# Mutating a minibinder against a bacterial response regulator

Target, a bacterial response regulator or one domain of it: MTEKVKILLVEDEAITAMMLESELQDMGYQVYNPIATGEAAVKAGKKYRFDVVLMDIRLAGKMNGIEAAKKILSYYQVPIIFMTGYSEHHIKVQAQALGAAAYLVKPIDSTEIKLIIDGLFGEK

Starting minibinder: RRRRLRREARRRFDRLARHFRRGEPAEELFDFNAEFNEDLLGRIERSEDGLDLVDDLEDELDDFEESVRRYRQARQFAFILRMKIRRLRRELQ

Computed backbone of the complex, before any changes:
């Protein structure tokens, strides 16, 4: 049977995170409970296997999204879609160096995320 | 049992209301959301009486929303939870 695309959503603004979670669930994705810190994201990425990671660059706690993505990628290959409140050239370069699937500026349009994910996995 | 789920939902919503009224950081919202997905929605999904339980959960959400209607973030969160409840209802029908 076809399994849903499994998403790890990392975003420290609670309302934003949970609205996006609900919108993605309505699109048919399996969304892991949203996470607010890079440390927790790394733990989840170590414990579970996700098909795509939506990662806010600025996060609660000490670890930012770039650092969290590096650690998750050390466990296995997974497409990372970064999200940011504003475009910073230096940060975009770092995201590109990690091979990010996309780099999105907030506010996030969940239909844009769907287009990216469809491009990653295609029609089957 | 139906009555047990409704009492648990009320207790969880009352705790959530206290967080909004006290103006505390929203960190507990992530924990609440995970519990809502797994403990409340998950149990309804596995139940033979799921549509009745969804109605009960929505009633408790209504009471929560009224009790915190002056807090913008609480109203936004209630809207999101209602979207989750409505999605589950569609899946059960």
């Amino acid at each position: 049977m076809t399994e849903k695309v499994k998403i790890l959503l990392v975003e420290d603004e609670a309302i934003t995170a949970m609205m996006l979670e609900s919108e993605l669930q309505d699109m048919g994705y399996q969304v892991y409970n949203p996470i607010a810190t890079g440390e927790a994201a790394v733990k989840a990425g170590k414990k579970y296997r996700f098909d795509v990671v939506l990662m806010d660059i600025r996060l609660a706690g000490k670890m930012n999204g770039i650092e969290a993505a590096k650690k998750i990628l050390s466990y296995y290959q997974v497409p990372i879609i970064f999200m940011t409140g504003y475009s910073e050239h230096h940060i975009k370069v770092q995201a590109q160096a990690l091979g990010a699937a996309a780099y999105l500026v907030k506010p996030i349009d969940s239909t844009e995320i769907k287009l990216i994910i469809d491009g990653l996995f295609g029609e089957k | 049992r139906r009555r047990r789920l409704r009492r648990e939902a009320r207790r969880r919503f009352d705790r959530l209301a206290r967080h909004f009224r006290r103006g505390e950081p929203a960190e507990e919202l992530f924990d609440f959301n995970a519990e809502f997905n797994e403990d409340l929605l998950g149990r309804i999904e596995r139940s033979e009486d799921g549509l009745d339980l969804v109605d009960d959960l929505e009633d408790e959400l209504d009471d929560f929303e009224e009790s915190v209607r002056r807090y913008r973030q609480a109203r936004q969160f209630a809207f999101i939870l209602r979207m989750k409840i409505r999605r589950l209802r569609r899946e059960l029908q």

All structures and outcomes here were computed, and none was measured.

## Trial 1: leucine in place of Val54

The binder's Val54, in helix 3, made no steady target contact. The leucine variant was predicted to bind about as well as the incumbent, the starting design, and was set aside. Leucine was likewise out of contact.

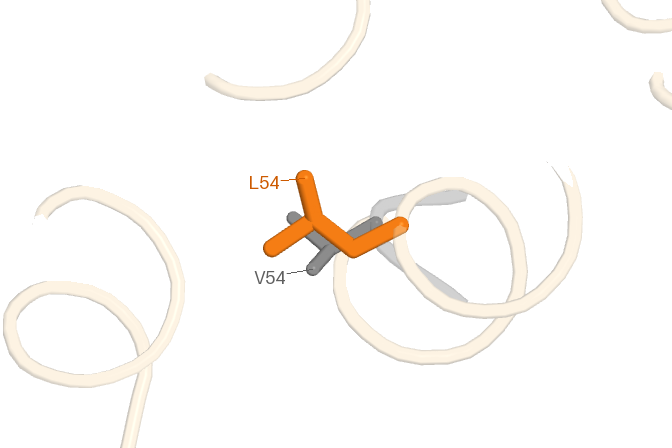
Leucine in place of Val54, with no target residue nearby; close-ups show old side chains gray, new ones orange and target residues blue. In every panel, a dashed line is a polar contact in that particular model; only those that persist from model to model count as bonds in the text.

## Trial 2: glutamate in place of Arg72

The binder's Arg72, in helix 4, also lacked steady target contact. All told, the glutamate variant was predicted to bind more strongly, and it became the incumbent. Glutamate found no target partner either, so contacts did not explain the gain.

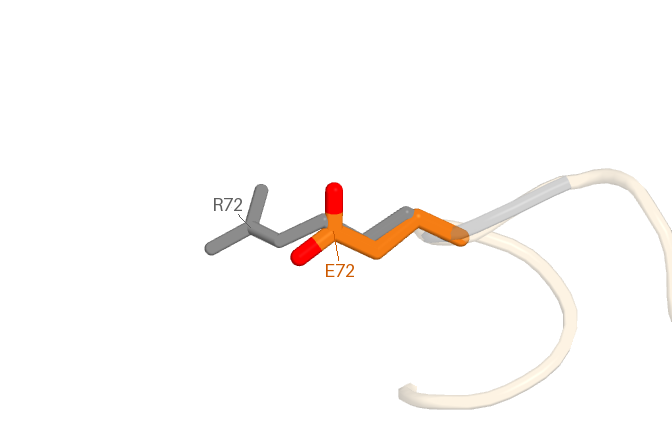
Glutamate in place of Arg72, with no target residue nearby.

## Trial 3: lysine in place of Phe79

Phe79, in binder helix 4, rested against target Met19. Lysine left predicted binding essentially unchanged and was not retained. It lost that contact, but binder Met83 picked up packing against target Met19 and Ser22, perhaps compensating.

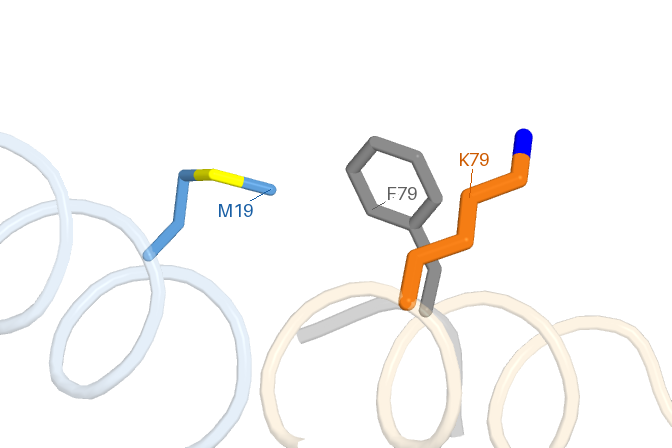
Lysine in place of Phe79, beside target Met19.

## Trial 4: asparagine in place of Lys84

Lys84, in binder helix 4, formed a salt bridge with target Glu21. Grafting asparagine onto the incumbent greatly loosened its modelled grip. Asparagine hydrogen-bonded to target Ser22, while binder Asn37 lost its bonds to target Glu21 and Asn33. The short, neutral amide probably could not replace the charge pair.

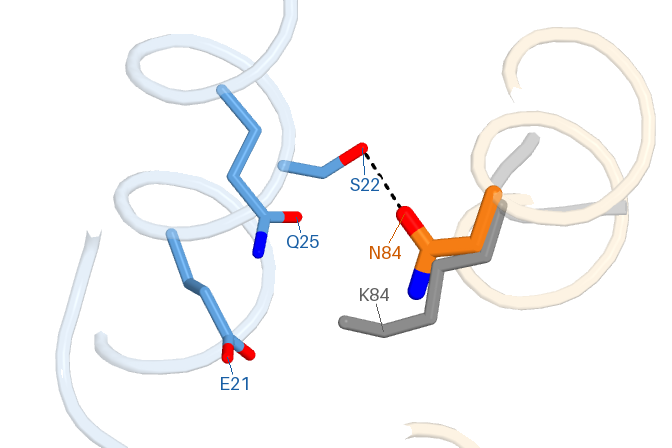
Asparagine in place of Lys84, with target Glu21, Ser22 and Gln25.

## Trial 5: aspartate in place of Phe30

Phe30, in binder helix 2, nestled against target Asp12, Ala14, Ala17, Met18, Pro34 and Ala36. Aspartate was predicted to lower affinity sharply. No reliable bound arrangement emerged; a small, charged group likely suited this mostly nonpolar patch poorly.

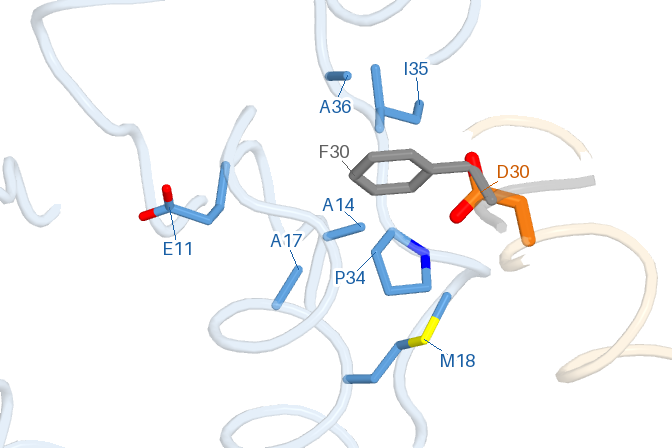
Aspartate in place of Phe30, with target Ala14, Ala17, Met18 and Pro34.

## Trial 6: tryptophan in place of Lys84

This mutation replaced the binder lysine paired with target Glu21. The variant was predicted to be a far weaker binder than the incumbent. Its placement was uncertain, but a bulky, uncharged indole could not have preserved the salt bridge.

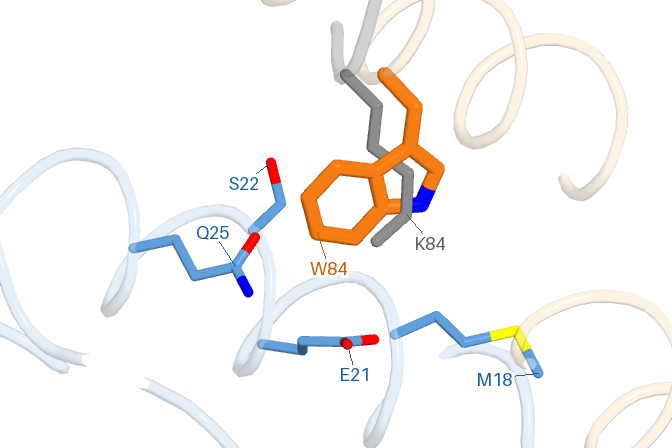
Tryptophan in place of Lys84, with target Met18, Glu21, Ser22 and Gln25.

## Trial 7: tyrosine in place of Phe30

Tyrosine added a hydroxyl to the binder ring covering the target's alanine-rich patch. Overall, the variant was expected to bind much like the incumbent, which stayed. Tyrosine packed against target Ala14, Met18, Pro34 and Ala36 and hydrogen-bonded to the backbone of Glu11, Asp12 and Ala14. Those bonds may merely have repaid the cost of stripping water from the hydroxyl.

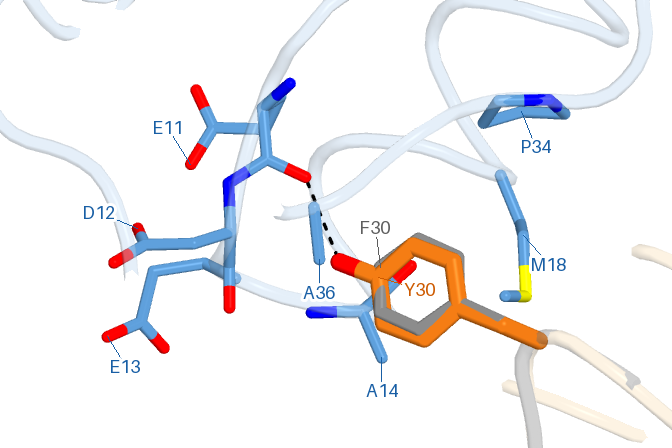
Tyrosine in place of Phe30, with target Glu11, Asp12, Ala14 and Pro34.

## Trial 8: histidine in place of Lys84

Here an imidazole replaced the binder's salt-bridge partner for target Glu21. It rendered the binder much less potent in the prediction. Histidine lay against target Glu21 and Ser22 and hydrogen-bonded to Gln25 but, being shorter and mostly neutral, apparently could not stand in for lysine.

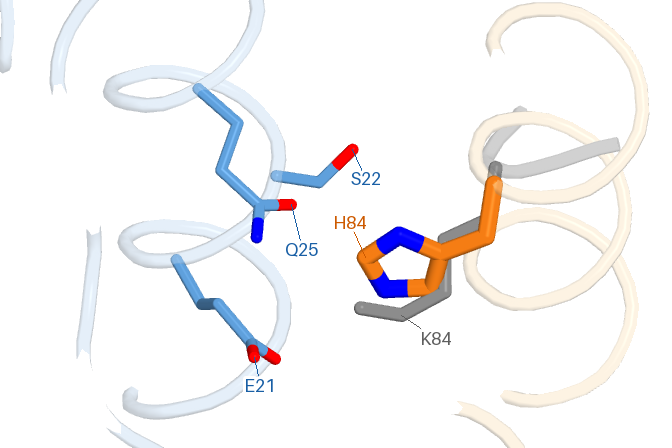
Histidine in place of Lys84, with target Glu21, Ser22 and Gln25.

## Trial 9: glutamate in place of Gln73

In the incumbent, Gln73 of binder helix 4 leaned on target Ile15. Introducing glutamate severely weakened the computed grip. The complex could not be modelled confidently. Negative charge may have been unwelcome beside that hydrophobic residue and the target's acidic stretch from Glu11 to Glu13.

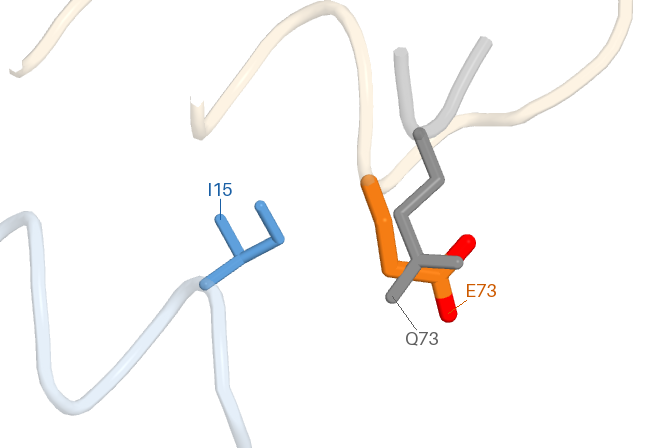
Glutamate in place of Gln73, overlaid on the earlier design's pose beside target Ile15.

## Trial 10: tyrosine in place of Lys84

A phenol ring now replaced the binder lysine that bridged to target Glu21. The mutation was classed as strongly lowering predicted affinity. Tyrosine hydrogen-bonded to target Glu21 and touched Ser22, but binder Asn37 again lost its bonds. Reaching Glu21 without a positive charge seemed insufficient.

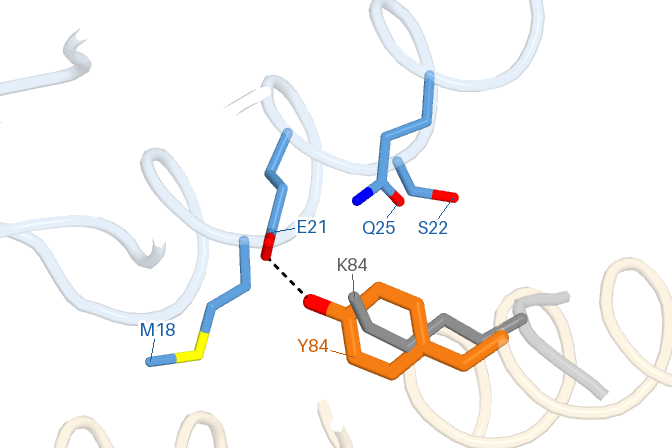
Tyrosine in place of Lys84, with target Met18, Glu21, Ser22 and Gln25.

## Trial 11: glutamine in place of Phe30

Glutamine replaced the binder ring lying against target Ala14, Pro34 and their neighbors. This variant was modelled as a much weaker binder than the incumbent. It gave no dependable pose. Since a neutral amide fared poorly too, losing the ring probably mattered beyond aspartate's charge.

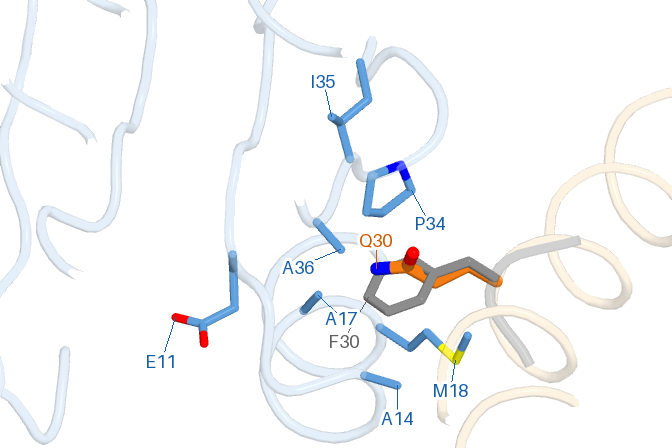
Glutamine in place of Phe30, with target Ala14, Ala17, Met18 and Pro34.

## Trial 12: asparagine in place of Gln73

This mutation shortened the binder amide touching target Ile15. On balance, the variant was predicted to bind no differently and was set aside. Asparagine only grazed Ile15, suggesting that glutamate's penalty had come from charge rather than lost packing.

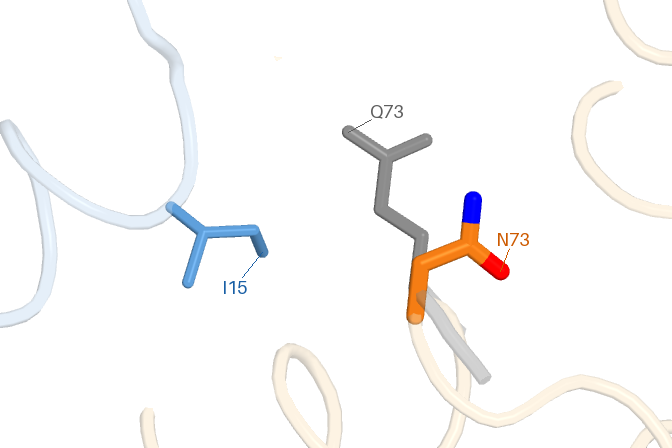
Asparagine in place of Gln73, beside target Ile15.

## Trial 13: phenylalanine, lysine, glutamate and leucine in place of Leu5, Glu28, Asp31 and Gln76, respectively

Of these binder residues, Leu5 in helix 1 and Glu28 and Asp31 in helix 2 had no steady target contact, whereas Gln76 in helix 4 met target Ile15. Together the mutations rendered the binder more potent in the prediction, giving a new incumbent. Leu76 kept the Ile15 contact, the others remained out of contact, and binder Arg87 lost its hydrogen bonds to target Ser22. Leucine plausibly suited a nonpolar partner, but no single mutation could be credited.

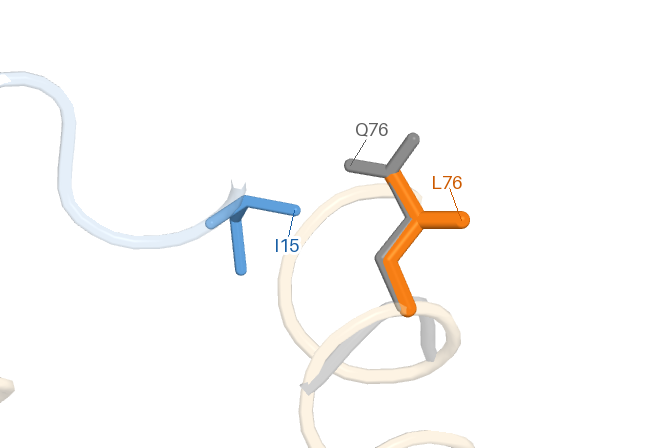
Leucine in place of Gln76, beside target Ile15.

## Trial 14: lysine, aspartate, phenylalanine and valine in place of His19, Phe30, Glu60 and Ile80, respectively

The binder's His19 in helix 1 and Glu60 in helix 3 lacked steady target contacts. Phe30 covered its usual patch, and Ile80 in helix 4 touched target Ile15, Met18 and Met19. Grafting all four mutations onto the incumbent greatly loosened its predicted grip. No trustworthy pose resulted. Asp30 alone had caused a large drop earlier and could account for this one, leaving the others' effects unknown.

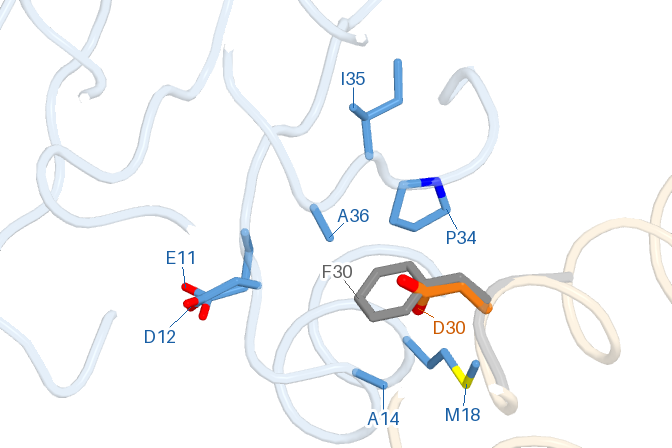
Aspartate in place of Phe30, with target Asp12, Ala14, Met18 and Pro34.

## Trial 15: glycine in place of Arg1

Arg1, in the binder's N-terminal loop, had no steady target contact. Glycine was predicted to enhance affinity, and this variant became the incumbent. Glycine made no contact either, and binder Phe30 lost touch with target Met18; neither observation explained the improvement.

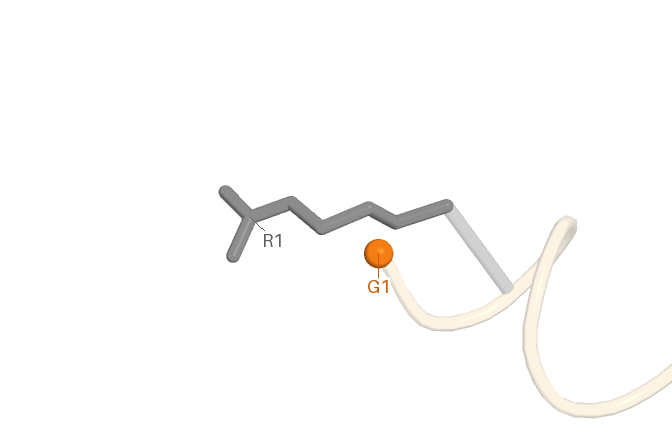
Glycine in place of Arg1, with no target residue nearby.

## Trial 16: tryptophan in place of Phe30

The binder's Phe30 now lay against target Asp12, Glu13, Ala14, Ala17, Pro34 and Ala36. The tryptophan variant was computed to be a far weaker binder than the incumbent. Tryptophan kept those contacts and added target Met18. Binder Ile80 and Met83 gained contact with target Ile15 and Ser22, respectively, while binder Ala34 parted from target Asn33. The contacts offered no clear explanation, though the larger ring may have shifted helix 2.

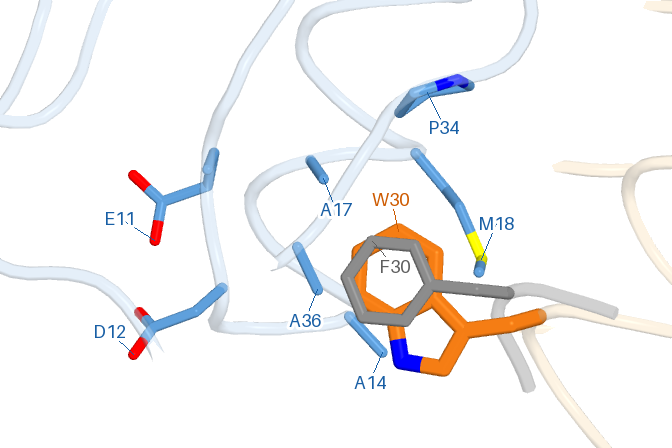
Tryptophan in place of Phe30, with target Asp12, Ala14, Met18 and Pro34.

## Trial 17: serine in place of Asn37

Asn37, in binder helix 2, hydrogen-bonded to target Glu21 and Asn33. All told, the serine variant was predicted to bind far more weakly. Serine, probably too short, held neither partner, and packing also lapsed between binder Ala34 and target Asn33 and between binder Arg87 and target Asp26.

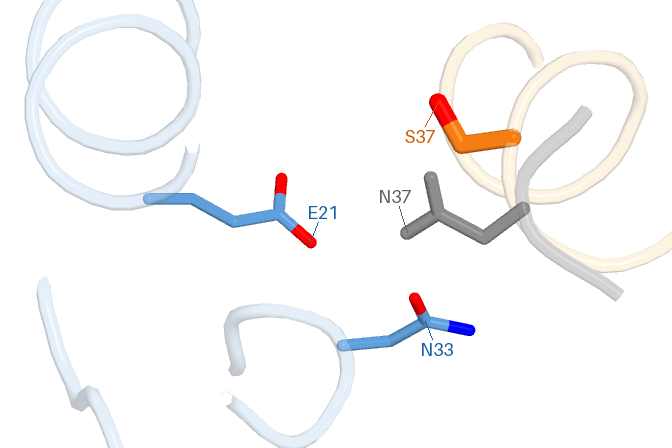
Serine in place of Asn37, with target Glu21 and Asn33.

## The resulting design

The best design came from trial 15 and carried Gly1, Phe5, Lys28, Glu31, Glu72 and Leu76. It was predicted to bind far better than the starting minibinder, with a confidently modelled interface.

Final sequence: GRRRFRREARRRFDRLARHFRRGEPAEKLFEFNAEFNEDLLGRIERSEDGLDLVDDLEDELDDFEESVRRYEQARLFAFILRMKIRRLRRELQ

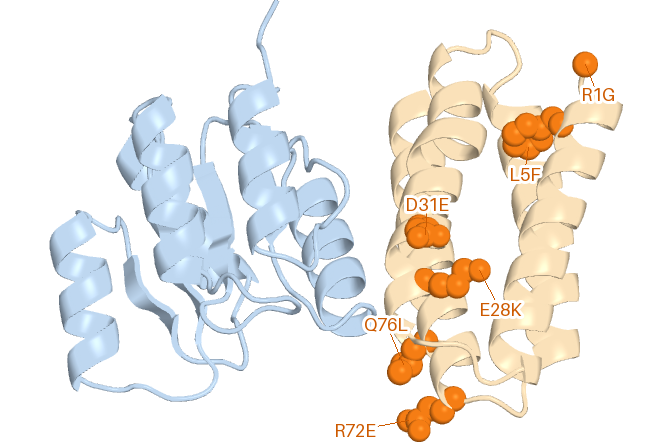
The final complex, with the target pale blue, the binder pale orange and mutated side chains as orange spheres.

## What the target wanted from a binder

The predictions favored phenylalanine or tyrosine at binder position 30, against the target patch around Ala14 and Pro34, and disfavored aspartate, glutamine and the larger tryptophan. Around target Glu21, they favored positively charged Lys84 over every substitute tried, and Asn37, which also reached target Asn33, over serine. Position 73 tolerated either neutral amide, but glutamate there was strongly disfavored.

In the final model, binder Leu76, Phe77, Phe79, Ile80 and Met83 formed a nonpolar face over target Ile15, Met18 and Met19, although Phe79 appeared replaceable. Binder Arg87 and Arg90 paired with target Asp26, an arrangement never tested by mutation. The predictions thus favored a closely fitting aromatic ring, nonpolar cover for the target's exposed helix, and positive charges and hydrogen-bond donors facing that helix's acidic residues.